Single replacements in a nanobody against a ribosomal protein L7Ae family protein

The target was a ribosomal protein L7Ae family protein from Bacillales, or possibly one domain of it: MVIKEIRNARAKLVLLTEDASSNTAKKVTDKCNYYKVPYKKVESRAVLGRSIGKEARVVVAVTDQGFANKLISLLD

The starting nanobody, numbered sequentially rather than by an antibody scheme, was: EVQLVESGGGVVQPGGSLRLSCAASGFTFSDYAMSWVRQAPGKGPEWVSWISRKGGFTFYADSVKGRFTISRDNSKNTLYLQMNSLRPEDTALYYCARDRRPYGFGNIDYSSQGTLVTVSS

This is the structural model for those sequences.
């Protein structure tokens, strides 16, 4: 669960789709801000295009630091 | 050579707003993440907010989240802090700081002298 990954420092970057509910978005972004984990709202196509057929994934935790760094640089 | 010069402090009533500016020179501003830090009378420094090199990522202390907005204009080499809904406990010397970590914080290598913000009736 992404919130657990945020709390235990395994999440290095969190991506939310624009389709996330306001309650989900607030819950996740509040935790990211508290634990100082970078986060970004993205179009669902950009995030979920790699996860074909998975309708339930509106929040993705990136746990590999090297990959997270590359994504952060691109999204900054 | 590195210079950070802030402005915009002053006296304001509770519930008021102020906008702080921090002009940077002597280095490539867009290569660095930046922070605002404050120090209330008789207390140690408190980190307030952080912004990434291009402004795509931000963090806020819980005490200011929802009331303060950090921003930057890399074409003007200027960092900003918009402070809304000010409270007496926001009274402090506010200074800007350069962070060596591009996508994390806590490695400040230069800071400004500070501008006083006083929130009182």
């Amino acid at each position: 669960m992404v919130i657990k990954e945020i709390r235990n420092a395994r999440a290095k970057l969190v991506l939310l789709t624009e389709d996330a509910s306001s309650n989900t978005a607030k819950k996740v972004t509040d935790k990211c801000n508290y634990y100082k984990v970078p986060y970004k709202k993205v179009e669902s196509r950009a995030v979920l295009g790699r996860s074909i057929g998975k309708e339930a994934r509106v929040v993705v935790a990136v746990t590999d630091q090297g990959f997270a760094n590359k994504l952060i640089s691109l999204l900054d | 050579e590195v210079q950070l010069v802030e402005s915009g402090g002053g006296v304001v009533q509770p519930g008021g707003s102020l906008r702080l500016s921090c002009a940077a020179s002597g280095f490539t501003f867009s290569d660095y993440a930046m922070s605002w830090v404050r120090q209330a009378p008789g207390k140690g420094p408190e980190w307030v907010s952080w912004i990434s090199r291009k402004g795509g990522f931000t963090f806020y202390a819980d005490s200011v989240k929802g009331r303060f907005t950090i921003s930057r204009d890399n074409s003007k080499n200027t960092l900003y802090l918009q402070m809304n809904s000010l409270r007496p406990e926001d009274t402090a010397l506010y200074y800007c700081a350069r962070d060596r970590r591009p996508y994390g914080f806590g490695n400040i290598d230069y800071s400004s002298q500070g501008t006083l913000v006083t929130v009182s009736s």

All structures and effects described here were predicted by a structural model and, though plausible, remain unverified by experiment.

The first step was F57M. The binder's Phe57, in the CDR2 region, lay against the target's Leu13, Pro38, Tyr39, Lys40, Ile72, Leu75 and Asp76. The replacement was predicted to be highly unfavorable for binding, so the starting design remained the parent sequence. The variant could not be placed reliably on the target. Methionine is hydrophobic, but its flexible chain probably filled this largely nonpolar pocket less well than a flat ring.

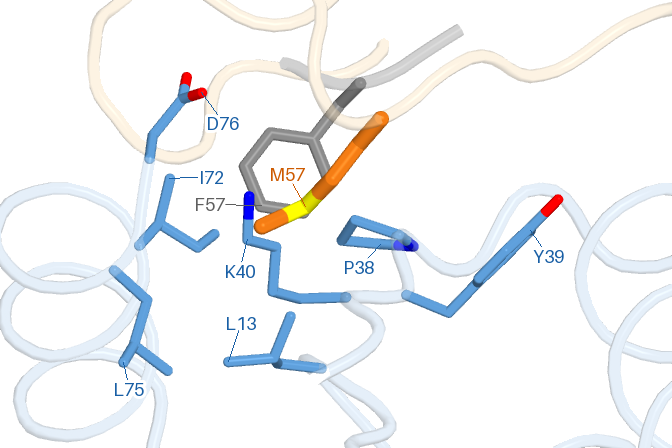
F57M, with the old side chain in gray, the new one in orange, and target residues including Leu13, Pro38 and Ile72 in blue. In every panel, a dashed line is a polar contact in that particular model; the discussion ignores those that don't recur across predictions.

F57E exchanged the same ring, nestled among the target's Leu13, Ile72 and Leu75, for an acid. With this replacement, the nanobody was expected to bind far less strongly. No dependable bound structure emerged. Burying a carboxylate likely cost more than the target's nearby Lys40 could repay.

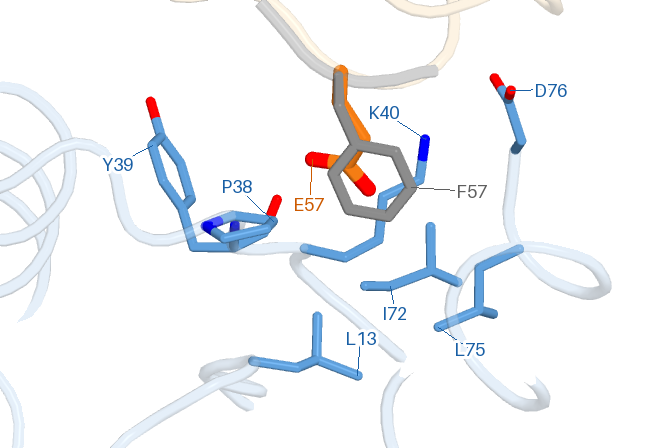
F57E overlaid on the parent pose, with target Leu13, Lys40 and Leu75.

Y103H changed the binder's Tyr103 in CDR3, which touched the target's Ile72 and Asp76 and hydrogen-bonded to the latter. The prediction classed this mutant as affinity-reducing. Its position on the target was uncertain, but the smaller, more polar histidine may have covered this surface less well.

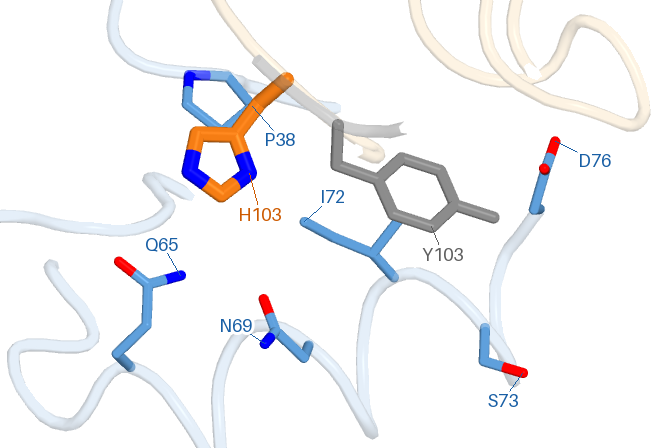
Y103H, with target Asn69, Ile72 and Asp76.

I108L altered the binder's Ile108, which had no consistent contact with the target. The replacement was computed to be unfavorable for binding, and it left the binding mode unresolved. The contacts did not explain this, although moving the side chain's branch point might have affected how CDR3 folded.

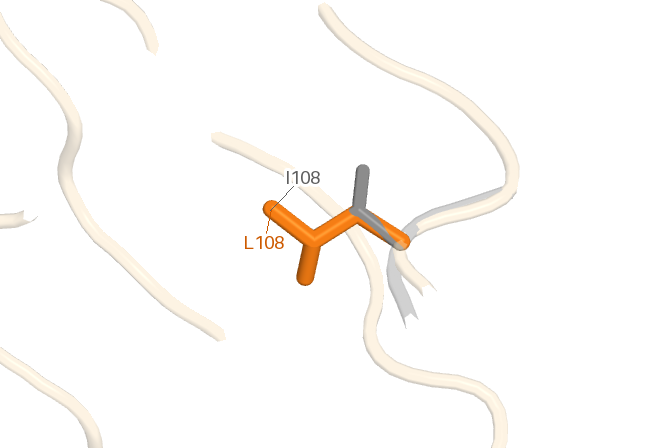
I108L overlaid on the parent pose, with no target residue close enough to draw.

G56R added a long, charged side chain to the binder's Gly56, whose backbone hydrogen-bonded to the target's Lys40 and Asp76. Edited this way, the binder was predicted to bind much less strongly. There was no convincing complex to inspect. Glycine permits tight turns and close approach, so arginine probably strained the loop or crowded the target.

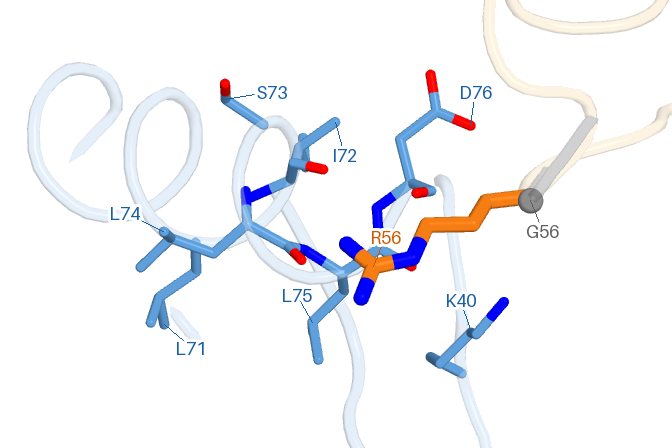
G56R overlaid on the parent pose, with target Lys40, Leu75 and Asp76.

F59L replaced the binder's Phe59, which rested on the target's Lys36, Val37 and Pro38. This mutant was modelled as affinity-enhancing and became the parent sequence. Leu59 touched the target's Asn33, Lys36, Val37 and Tyr39, suggesting that a compact, branched side chain fitted this loop and its flanks better than a ring. Elsewhere, the binder's Tyr103 picked up the target's Asn69 and stopped packing against Asp76.

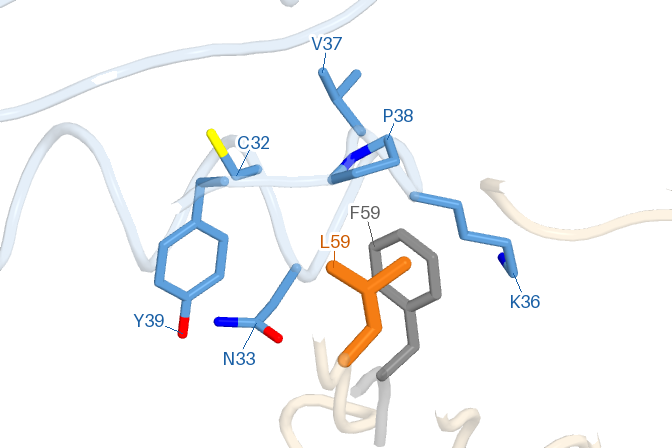
F59L, with target Asn33, Lys36, Val37, Pro38 and Tyr39.

F105P changed the binder's Phe105, a CDR3 residue that leaned on the target's Lys36. It was predicted to be favorable for binding and was carried forward alongside F59L. Pro105 still met Lys36, while the backbone of the binder's Arg53 gained a hydrogen bond to the target's Asp76, and the binder's Tyr103 lost contact with the target's Ile72. Proline restricts the backbone, so it may have held CDR3 in a suitable shape.

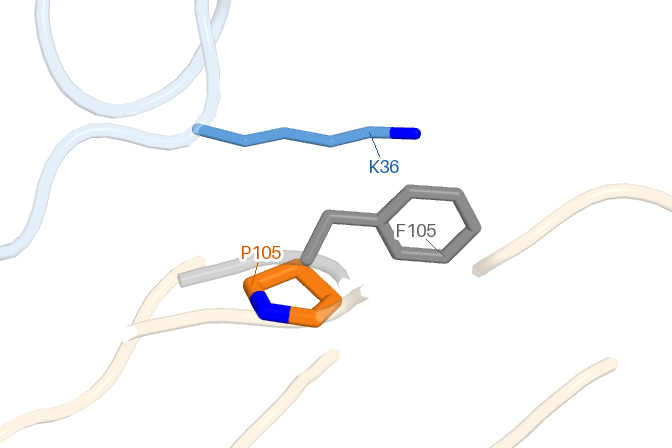
F105P, with target Lys36.

L59F restored the ring in place of the binder's Leu59, which by then touched the target's Asn33 and the whole stretch from Lys36 to Tyr39. With this reversal, the nanobody was expected to bind less strongly, so Leu59 stayed. Phe59 kept those contacts except Tyr39. The binder's Arg53 also lost its backbone bond, and its Tyr103 traded the target's Gln65 for Ile72. Leucine was thus preferred with either residue at position 105, possibly because it reached Tyr39.

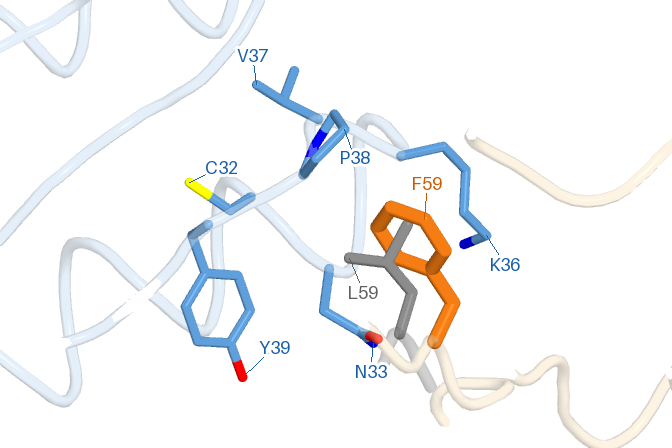
L59F, with target Asn33, Lys36, Val37, Pro38 and Tyr39.

F57K put a positive charge where the binder's Phe57 still sat among the target's Leu13, Pro38, Ile72 and Leu75. The computed classification was strongly affinity-reducing, and no trustworthy placement was found. Since glutamate had also fared badly, the likely problem was losing the ring and burying a charge of either sign.

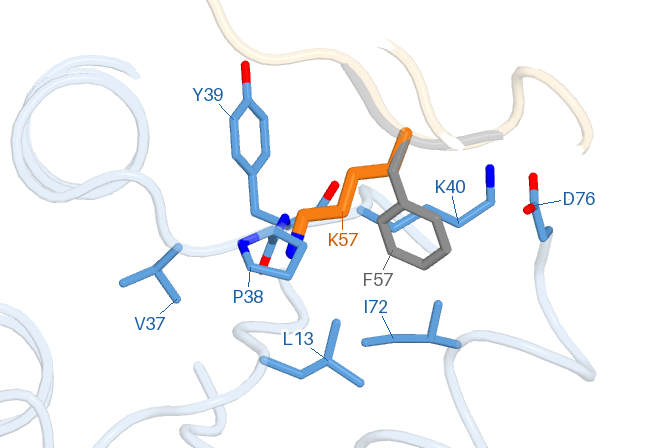
F57K overlaid on the parent pose, with target Leu13, Pro38, Lys40 and Ile72.

Y103D replaced the binder's Tyr103, which in this parent sequence lay along Gln65 and Asn69 of a target helix. It was predicted to be very unfavorable for binding. The new contacts could not be assigned with confidence. Aspartate, like histidine, is smaller and more polar than tyrosine, which suggested that the helix needed a broad aromatic partner.

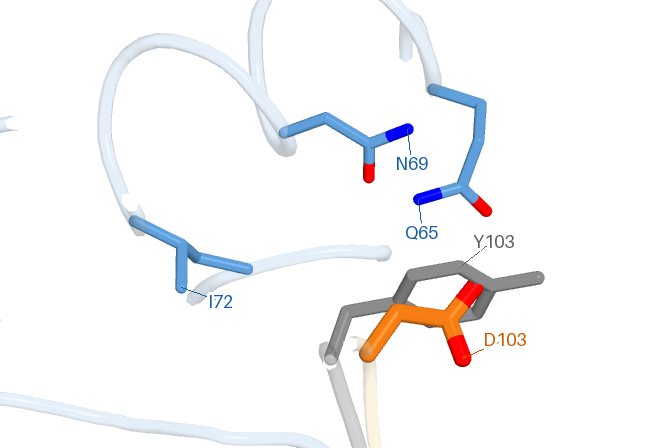
Y103D overlaid on the parent pose, with target Gln65, Asn69 and Ile72.

R53H changed the binder's Arg53, whose contact was a backbone hydrogen bond to the target's Asp76. After this replacement, the binder was modelled as binding far less strongly. His53 still made a hydrogen bond to Asp76, so the contacts did not account for the size of the drop. Arginine may have supported the loop's shape or offered a useful positive charge near that acidic residue.

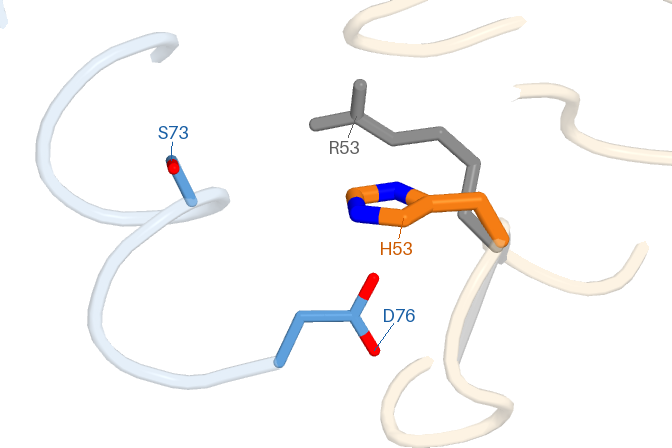
R53H, with target Ser73 and Asp76.

P105D put an acid in place of the binder's Pro105, which touched the target's Lys36. This mutant was predicted to be affinity-reducing. Asp105 formed no salt bridge with the lysine, nor any lasting target contact. The binder's Pro102 reached the target's Ile72, while its Tyr103 let go of the target's Gln65. Losing proline's rigidity and nonpolar surface was a plausible cause.

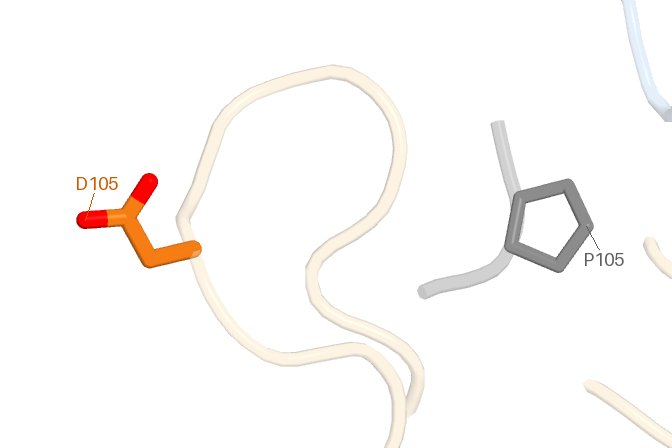
P105D, with the old binder overlaid on the new pose and no target residue close enough to draw.

F57Y added a hydroxyl to the binder's Phe57, in the pocket lined by the target's Leu13, Pro38, Ile72 and Leu75. The replacement was computed to be highly unfavorable for binding. Tyr57 touched all the same target residues, so the contacts alone offered no explanation. The hydroxyl may have been cramped or buried without a good partner. Together with the methionine result, this suggested that neither hydrophobicity nor aromaticity was enough.

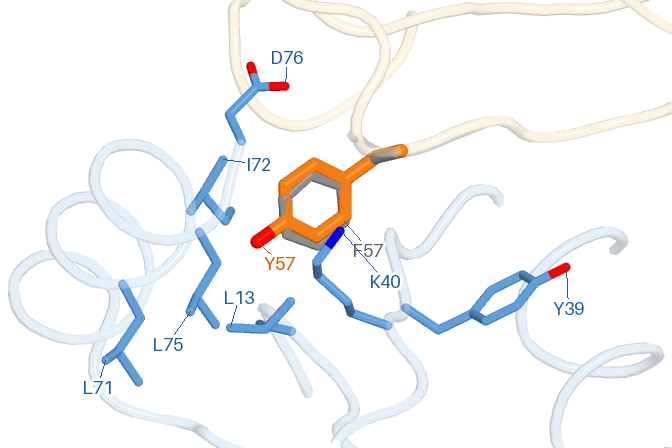
F57Y, with target Leu13, Tyr39, Ile72 and Leu75.

G55A added a methyl group to the binder's Gly55, whose backbone hydrogen-bonded to the target's Asp76. The edited nanobody was expected to bind about as strongly, and the parent sequence was kept. Ala55 made the same bond, so there was apparently room for a small side chain but little to gain from it.

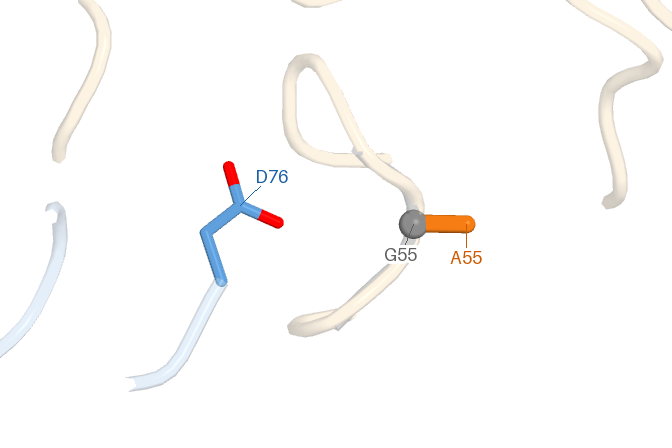
G55A, with target Asp76.

G56K placed lysine at the binder's neighboring Gly56, with its backbone bonds to the target's Lys40 and Asp76. The prediction put this mutant down as strongly affinity-reducing. As with arginine, no reliable bound arrangement appeared. Crowding, backbone strain or repulsion from Lys40 could each have been responsible, and two long, positive replacements could not distinguish among them.

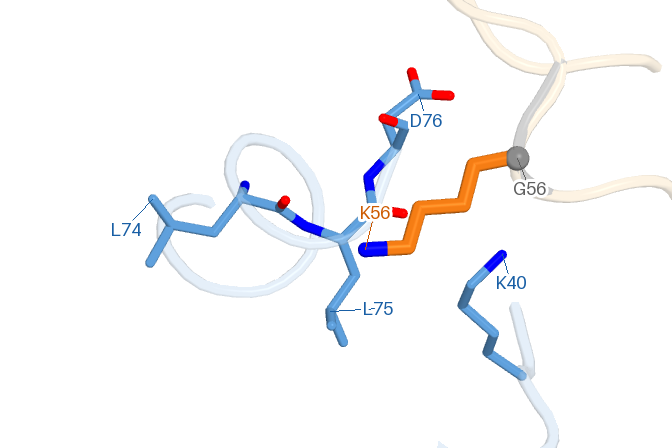
G56K overlaid on the parent pose, with target Lys40, Leu75 and Asp76.

G55S introduced a small polar side chain at the binder's Gly55, a backbone partner of the target's Asp76. It was predicted to be roughly neutral for binding and was not carried forward. Ser55 preserved the bond, as alanine had, which suggested that the main chain did the work here.

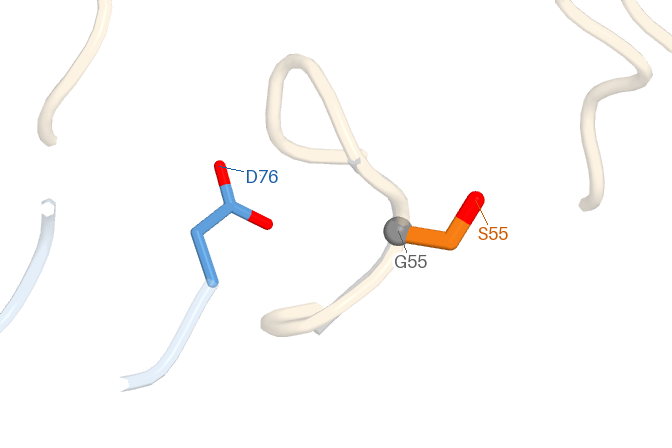
G55S, with target Asp76.

P105Y put an aromatic ring where the binder's Pro105 met the target's Lys36. With this replacement, the nanobody was predicted to bind less strongly. Tyr105 still touched Lys36, but the binder's Arg53 lost its backbone bond to the target's Asp76, and the binder's Tyr103 left the target's Gln65 and gained Ile72 and Ser73. This resembled the arrangement with Phe105, supporting the idea that proline acted through loop shape.

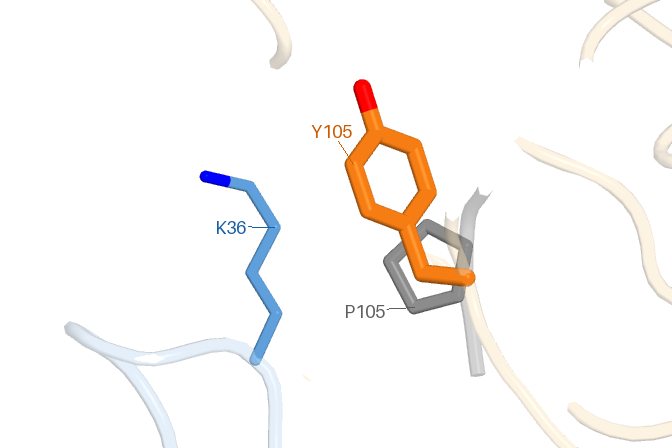
P105Y, with target Lys36.

The best design overall carried F59L and F105P. It was predicted to bind far better than the starting nanobody, although its modelled interface was only moderately confident. Its sequence was: EVQLVESGGGVVQPGGSLRLSCAASGFTFSDYAMSWVRQAPGKGPEWVSWISRKGGFTLYADSVKGRFTISRDNSKNTLYLQMNSLRPEDTALYYCARDRRPYGPGNIDYSSQGTLVTVSS

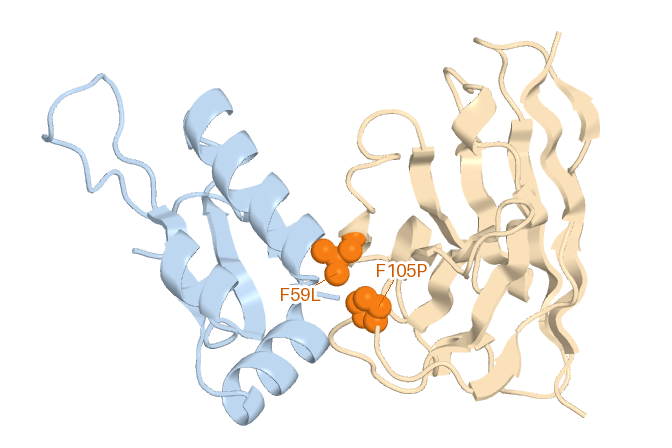
The final complex, with the target in pale blue, the binder in pale orange, and the side chains from F59L and F105P as orange spheres.

Taken together, the predictions favored a binder that set Phe57 into the target's pocket around Leu13, Pro38, Ile72 and Leu75, with methionine, tyrosine and either charge to be avoided there. Beside it, the binder's Ser52 through Gly56 held the target's Asp76 with hydrogen bonds, mostly from the backbone. That loop did best with Arg53 rather than histidine and Gly56 rather than a long, positive residue, whereas position 55 accepted glycine, alanine or serine.

Around the target's Lys36, the predictions favored Leu59 over phenylalanine and Pro105 over aromatic or acidic residues. They also favored keeping the binder's Tyr103 against the target helix rather than a smaller polar residue, and keeping Ile108 despite its lack of steady contact. The binder's Trp47 against the target's Lys36, its Tyr60 backbone bond to Asn33 and its Lys65 salt bridge to Asp30 completed the modelled interface, but those positions were never varied.